Client: The target is a single-stranded DNA binding protein from Nitzschia. What is the site like?

Consultant: It consists mostly of beta strands, with a few loop residues, and mixes hydrophobic, polar and charged side chains.

Client: Here is the target: MVKINLFSGSIKILEDSYHSLVTKDYKIIIAPASIIYQKQCKQISIIVWKHLEYQKHLKDRFFVSNKYLLVEGYLSFKNQAIISNMPKKKKHLVLKITKAYEIYKPF

And the starting design, a 75-residue minibinder: HNKFMDIFMNKKAKKVFNKIVKKAEQGDASQKVFNLLKELKELVEEPEDLFVIIALLPYKKAQESYFELVKKLLQ

A model of the two together, with the target as the first chain:
């Protein structure tokens, strides 16, 4: 079982994000991303539960393809559900972002 | 097919979710939906994943009411 850890690091948004206004106060933002770590990009999914009033600093333009972000959040592994009757399925890494800052051309 | 659904739901969970989708299409928010959400809760890896799953419903009209049902289920 993978331990949930606080994460701080750089990511690249791989595709334009999915947005859904869930309540009058919150939207969810989900996107495929990669962790920028050494030579390899590890594919992850990011999740942002954005409070529309208190988290205005989390701009929608941060979560578009090819943007680089410095983020804080919590990592967890998800066992993909479709693998329950198929062994040798890849685990998927999800980052629940709590803070994000736009960065430019980090490398 | 929404690739993010596969992250949070196994095959059994998707079967229950599909029943929930049919209820949402019918505008149903009754005890039957609550019981399906309760069943789904036992099939997901973390209870809070239910909020993400509800956000992925194709029927936006149902999302807010089902979100409130999940809140009650998890209190």
């Amino acid at each position: 079982m993978v331990k949930i850890n606080l994460f701080s690091g750089s990511i690249k948004i791989l595709e334009d994000s999915y947005h859904s206004l869930v309540t009058k106060d919150y939207k969810i933002i989900i996107a495929p991303a990669s962790i920028i770590y050494q030579k390899q990009c590890k594919q992850i999914s990011i999740i942002v539960w954005k409070h529309l009033e208190y988290q205005k600093h989390l701009k929608d333009r941060f979560f578009v393809s090819n943007k680089y972000l410095l983020v804080e959040g919590y990592l967890s592994f998800k066992n993909q559900a479709i693998i329950s009757n198929m062994p040798k399925k890849k685990k998927h890494l999800v980052l629940k972002i709590t803070k994000a800052y736009e960065i430019y051309k980090p490398f | 097919h929404n690739k993010f659904m596969d992250i949070f739901m196994n095959k059994k969970a998707k079967k229950v979710f599909n029943k929930i989708v049919k209820k949402a299409e019918q505008g149903d928010a009754s005890q039957k939906v609550f019981n399906l959400l309760k069943e789904l809760k036992e099939l997901v890896e973390e209870p809070e994943d239910l909020f993400v799953i509800i956000a992925l419903l194709p029927y936006k009209k149902a999302q807010e009411s089902y979100f409130e049902l999940v809140k009650k289920l998890l209190q």

Consultant: All structures and binding changes we discuss are computed predictions, not experimental observations.

Client: In the binder, what about arginine in place of Lys3 and methionine in place of Lys14?

Consultant: That design is predicted to bind more weakly. Arg3 keeps the loop's salt bridge to target Glu15, and position 14, in helix 1, has no lasting target contact either way. The contacts don't explain the loss.

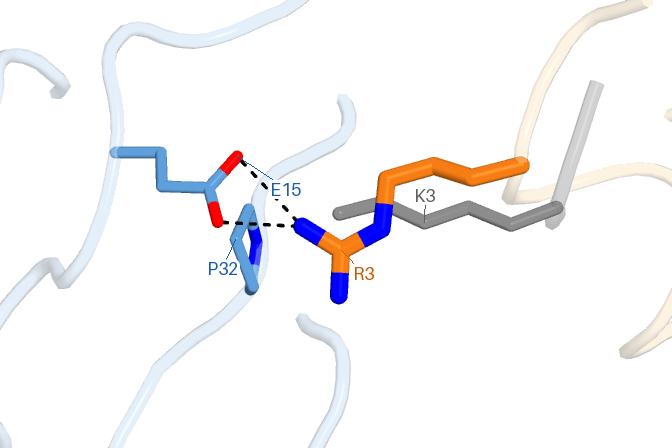
Arginine (orange) in place of Lys3 (gray), with target Glu15 and Pro32 in blue. Each close-up shows one of several predicted models, with close polar atoms joined by dashes; some don't hold up in repeat predictions, and the text doesn't count them.

Client: And lysine in place of Glu45, with glutamine in place of Asp49?

Consultant: It comes out far behind in the prediction, with no reliable placement. Loop residue Glu45 lies against target Lys78 and hydrogen-bonds to target Asn79's backbone, while Asp49, in helix 3, forms a salt bridge with Lys78. Removing both acids and adding a positive charge probably suits that lysine poorly.

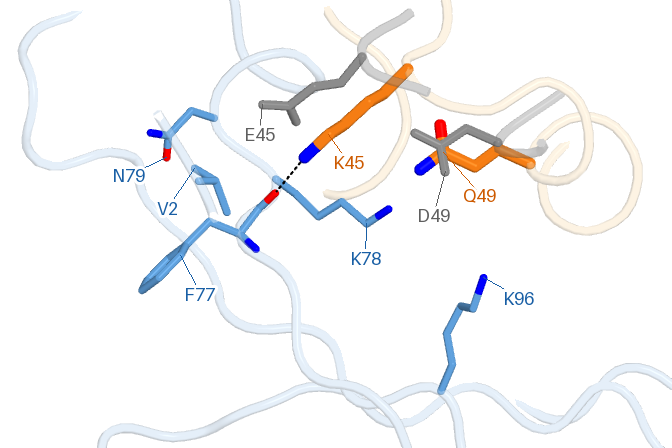
Lysine in place of Glu45 and glutamine in place of Asp49, with target Lys78, Asn79 and Lys96.

Client: Arginine in place of Glu46 and glutamate in place of Gln63?

Consultant: The calculation strongly disfavors this, leaving the binding mode uncertain. Loop residue Glu46 pairs with target Lys78, which arginine would likely repel. Gln63, in helix 4, hydrogen-bonds to target Ser20, so either replacement could contribute.

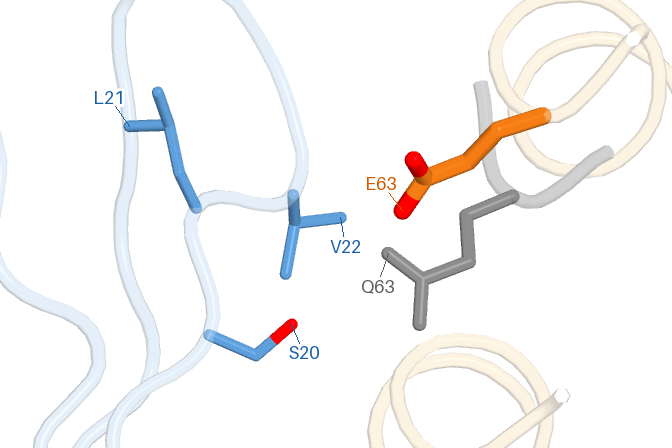
Glutamate in place of Gln63, overlaid on the earlier pose, with target Ser20, Leu21 and Val22.

Client: What about aspartate in place of Glu45 and phenylalanine in place of Val52?

Consultant: This is predicted to bind more tightly, and succeeds the start as the working design. In helix 3, Phe52 keeps valine's contacts with target Ile28 and Ile47 and also reaches Trp49, plausibly filling the hydrophobic surface better. Asp45 retains the charge and hydrogen bond, and rests against target Asn79 as well as Lys78. Elsewhere, binder Phe4 gains target Tyr18, while binder Phe8 leaves Lys78. Neither replacement can be credited alone.

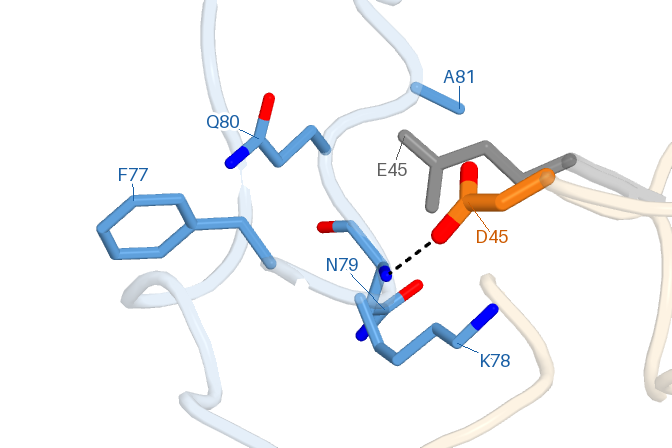
Aspartate in place of Glu45, with target Lys78, Asn79 and Gln80.

Client: Isoleucine in place of Asn2, plus leucine in place of Phe51?

Consultant: It is a poorer predicted binder than the working design. Phe51, in helix 3, lies against target Trp49, whereas leucine only grazes target Ile28. Position 2 loses a faint touch on target Tyr18. Binder Phe52 gains target Lys96, but the lost aromatic pairing probably matters more.

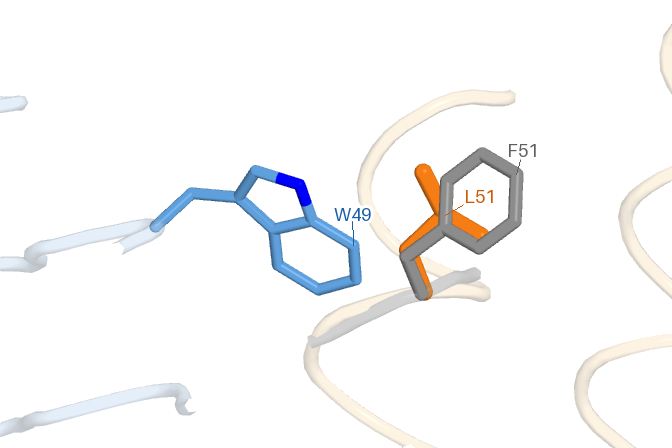
Leucine in place of Phe51, with target Trp49.

Client: Threonine in place of Asn10 and tyrosine in place of Leu56?

Consultant: That is much less likely to bind, by the model, and no convincing complex emerges. Loop residue Asn10 only brushes target Ala81, while Leu56, in helix 3, sits against target Tyr18. A bulkier tyrosine may not fit there, though the replacements aren't separated.

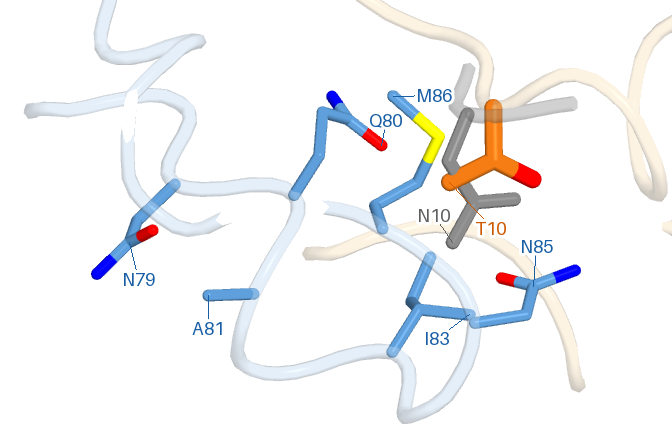
Threonine in place of Asn10, with target Asn79, Gln80 and Ala81.

Client: How about leucine in place of Ile7 and glycine in place of Asn10?

Consultant: The calculation favors it, so both join the working design. Where Ile7 contacts target Ser45, Leu7 also reaches His92 and Val94. Gly10 skims target Gln80. Leucine's different branching or glycine's flexibility may help this loop settle. In helix 4, Gln63 now leans on target Val22, and Glu64 gains a backbone-to-backbone hydrogen bond with that valine.

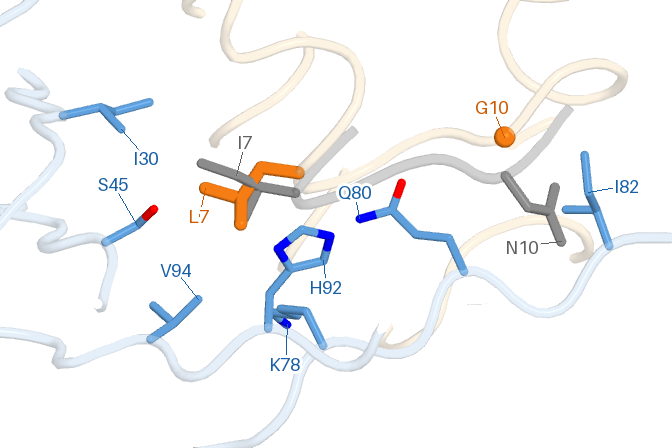
Leucine in place of Ile7 and glycine in place of Asn10, with target Ser45, Gln80, His92 and Val94.

Client: Lysine in place of Leu7, with glutamate in place of Asp45?

Consultant: Predicted binding is far weaker, with no dependable pose. Asp45 hydrogen-bonds to target Asn79, but so does glutamate in the starting design. Suspicion therefore falls on Lys7, which would put a charge where leucine nestles against target Ser45, His92 and Val94.

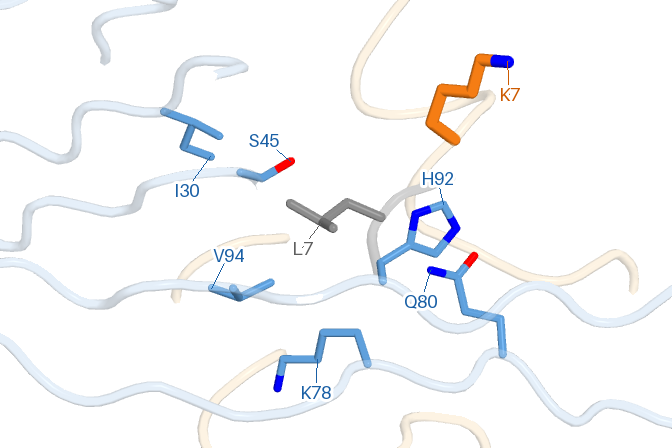
Lysine in place of Leu7, overlaid on the earlier pose, with target Ser45, His92 and Val94.

Client: Tyrosine in place of Lys11 and valine in place of Ala55?

Consultant: This falls far behind in the prediction. Position 11, in helix 1, makes no steady target contact before or after. Ala55, in helix 3, touches target Ile28 and makes backbone hydrogen bonds to Tyr18 and Ser20. Valine keeps only the Ile28 contact, and helix 4 loses contacts with target Val22 and Thr23. Its branched side chain may hold the backbone too far away.

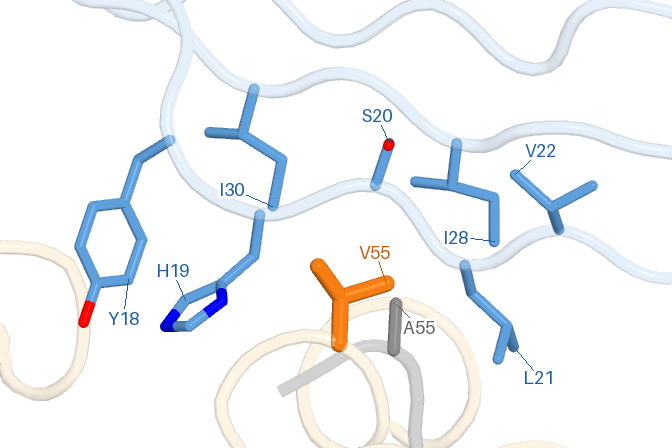
Valine in place of Ala55, with target Tyr18, Ser20 and Ile28.

Client: Leucine in place of Phe8 and asparagine in place of Phe52?

Consultant: It is a much poorer predicted binder, and its position is unresolved. Loop residue Phe8 covers target Ile30 and Ile47, and Phe52 covers target Ile28, Ile47 and Trp49. Two smaller side chains, one polar, would presumably leave this greasy patch poorly buried.

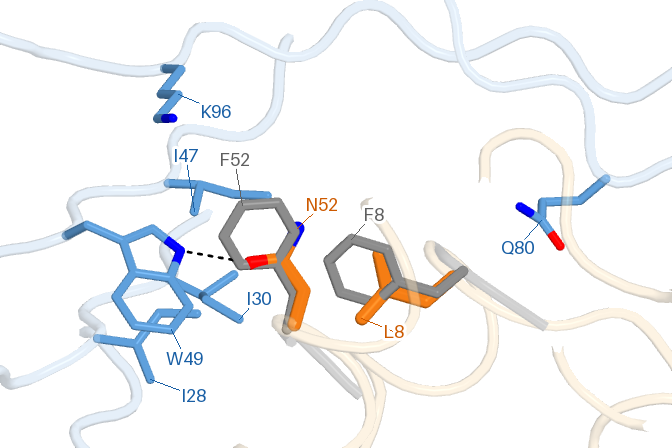
Asparagine in place of Phe52 and leucine in place of Phe8, with target Ile28, Ile30, Ile47 and Trp49.

Client: What of glutamate in place of Phe51 and alanine in place of Glu64?

Consultant: By the model, binding is far less likely. Glu51 loses the contact with target Trp49. Ala64 just brushes target Val22, without Glu64's backbone bond to it or its contact with target Thr23. Binder Phe8, Ala55 and Gln63 also lose contacts, suggesting a wider loosening.

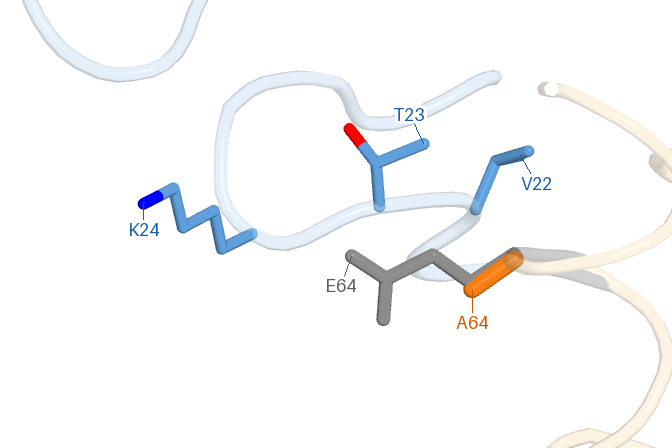
Alanine in place of Glu64, with target Val22, Thr23 and Lys24.

Client: Glycine in place of Ala55 and aspartate in place of Glu64?

Consultant: This is heavily disfavored by the calculation. Glycine preserves the backbone hydrogen bonds but has no methyl group to meet target Ile28. The shorter Asp64 hardly reaches target Thr23 and loses the backbone bond to Val22. Either loss could matter.

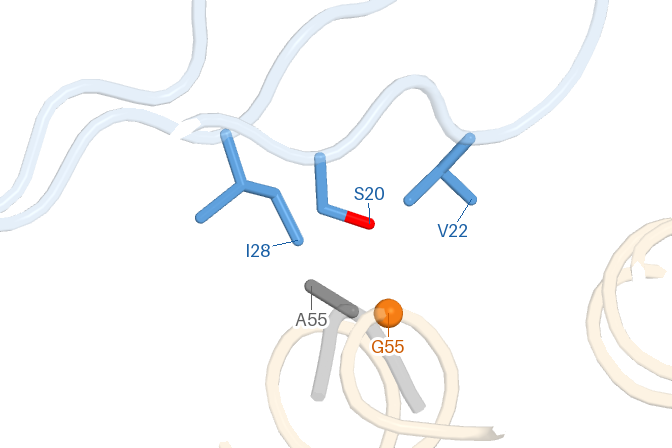
Glycine in place of Ala55, with target Ser20, Val22 and Ile28.

Client: Valine in place of Phe51, with leucine in place of Ala55?

Consultant: That design is predicted to bind far more weakly and cannot be placed confidently. Valine probably cannot cover target Trp49 as the ring does, and leucine may crowd alanine's spot beside target Tyr18, Ser20 and Ile28.

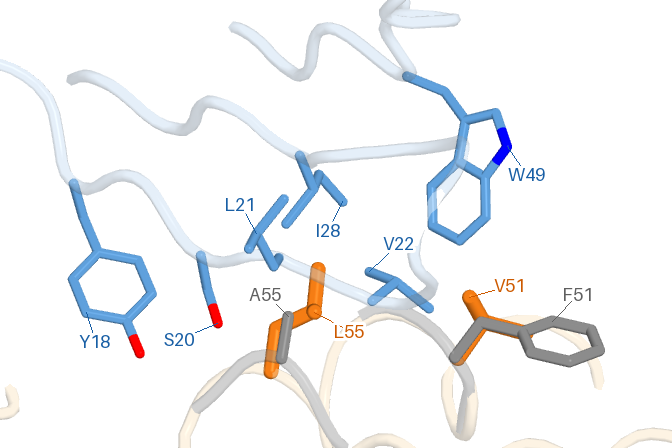
Leucine in place of Ala55 and valine in place of Phe51, with target Tyr18, Ser20, Ile28 and Trp49.

Client: Tyrosine in place of Ala55 and glutamate in place of Leu56?

Consultant: The prediction puts it far behind, without a trustworthy pose. Tyrosine is likely too large for alanine's close approach, and glutamate would bring a charge to leucine's nonpolar contact with target Tyr18.

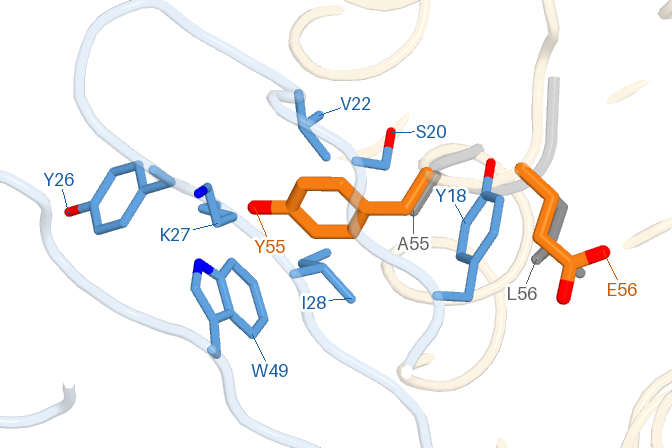
Tyrosine in place of Ala55 and glutamate in place of Leu56, overlaid on the earlier pose, with target Tyr18, Ser20 and Ile28.

Client: Glutamate in place of Asp49 and glycine in place of Leu56?

Consultant: The model finds it much less likely to bind, with no clear arrangement. Glutamate keeps the charge that pairs with target Lys78, though at a longer reach. Glycine removes the side chain meeting target Tyr18 and may destabilize helix 3, making it the likelier cause.

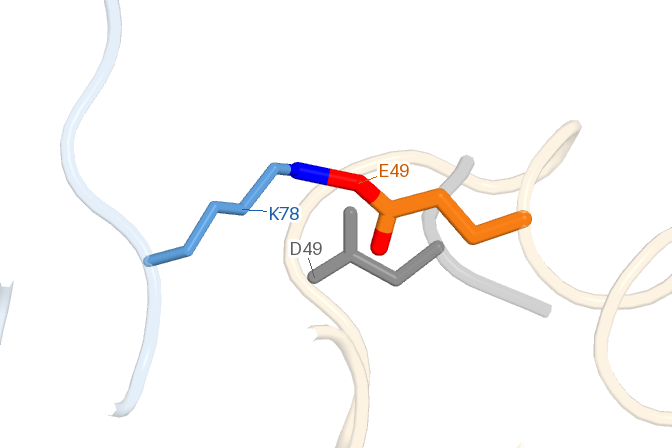
Glutamate in place of Asp49, with target Lys78.

Client: Glutamate in place of Lys32 and methionine in place of Gln63?

Consultant: It is a better predicted binder, and both replacements are kept. Met63 gives up the hydrogen bond to target Ser20 but stays against Val22, which may prefer a nonpolar neighbor. Position 32, in helix 2, has no steady target contact in either form, although its charge reversal could contribute.

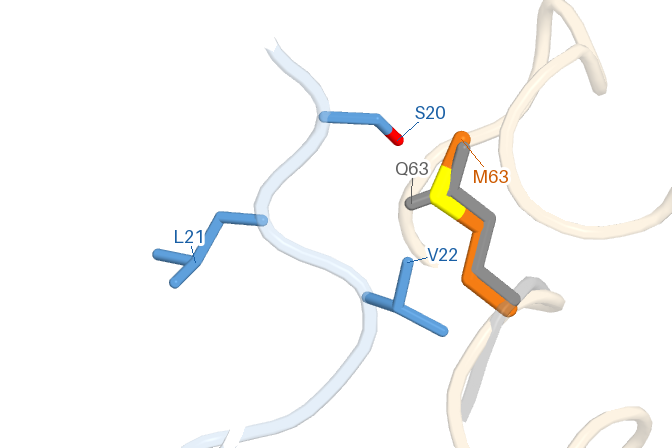
Methionine in place of Gln63, with target Ser20, Leu21 and Val22.

Client: Which design is best overall?

Consultant: That one, carrying Leu7, Gly10, Glu32, Asp45, Phe52 and Met63. It is predicted to bind far more tightly than the start, with a confidently modelled interface: HNKFMDLFMGKKAKKVFNKIVKKAEQGDASQEVFNLLKELKELVDEPEDLFFIIALLPYKKAMESYFELVKKLLQ

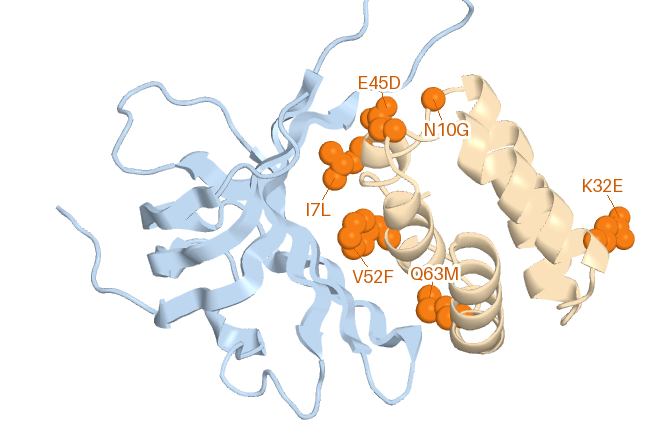
The final complex, with the target pale blue, the binder pale orange and side chains that differ from the start as orange spheres.

Client: So what does this target want from a binder?

Consultant: The predictions favor hydrophobic cover for its strands: binder Phe4, Phe8 and Phe52 over target Ile28, Ile30 and Ile47, Phe51 and Phe67 on target Trp49, Leu56 on target Tyr18, and Leu7 by target His92 and Val94. They favor acids at binder positions 45, 46, 48 and 49, around target Lys78 and Lys96, and binder Met63 and Glu64 along target Val22 and Thr23. Alanine seems to suit binder position 55, small enough for backbone hydrogen bonding yet able to touch target Ile28.

Because the replacements come in pairs, these individual preferences are inferences. On that basis, avoid positive charges in the binder's acidic cluster, charged side chains at 7, 51 or 56, smaller residues at 8, 51 or 52, and size changes at 55 or 56.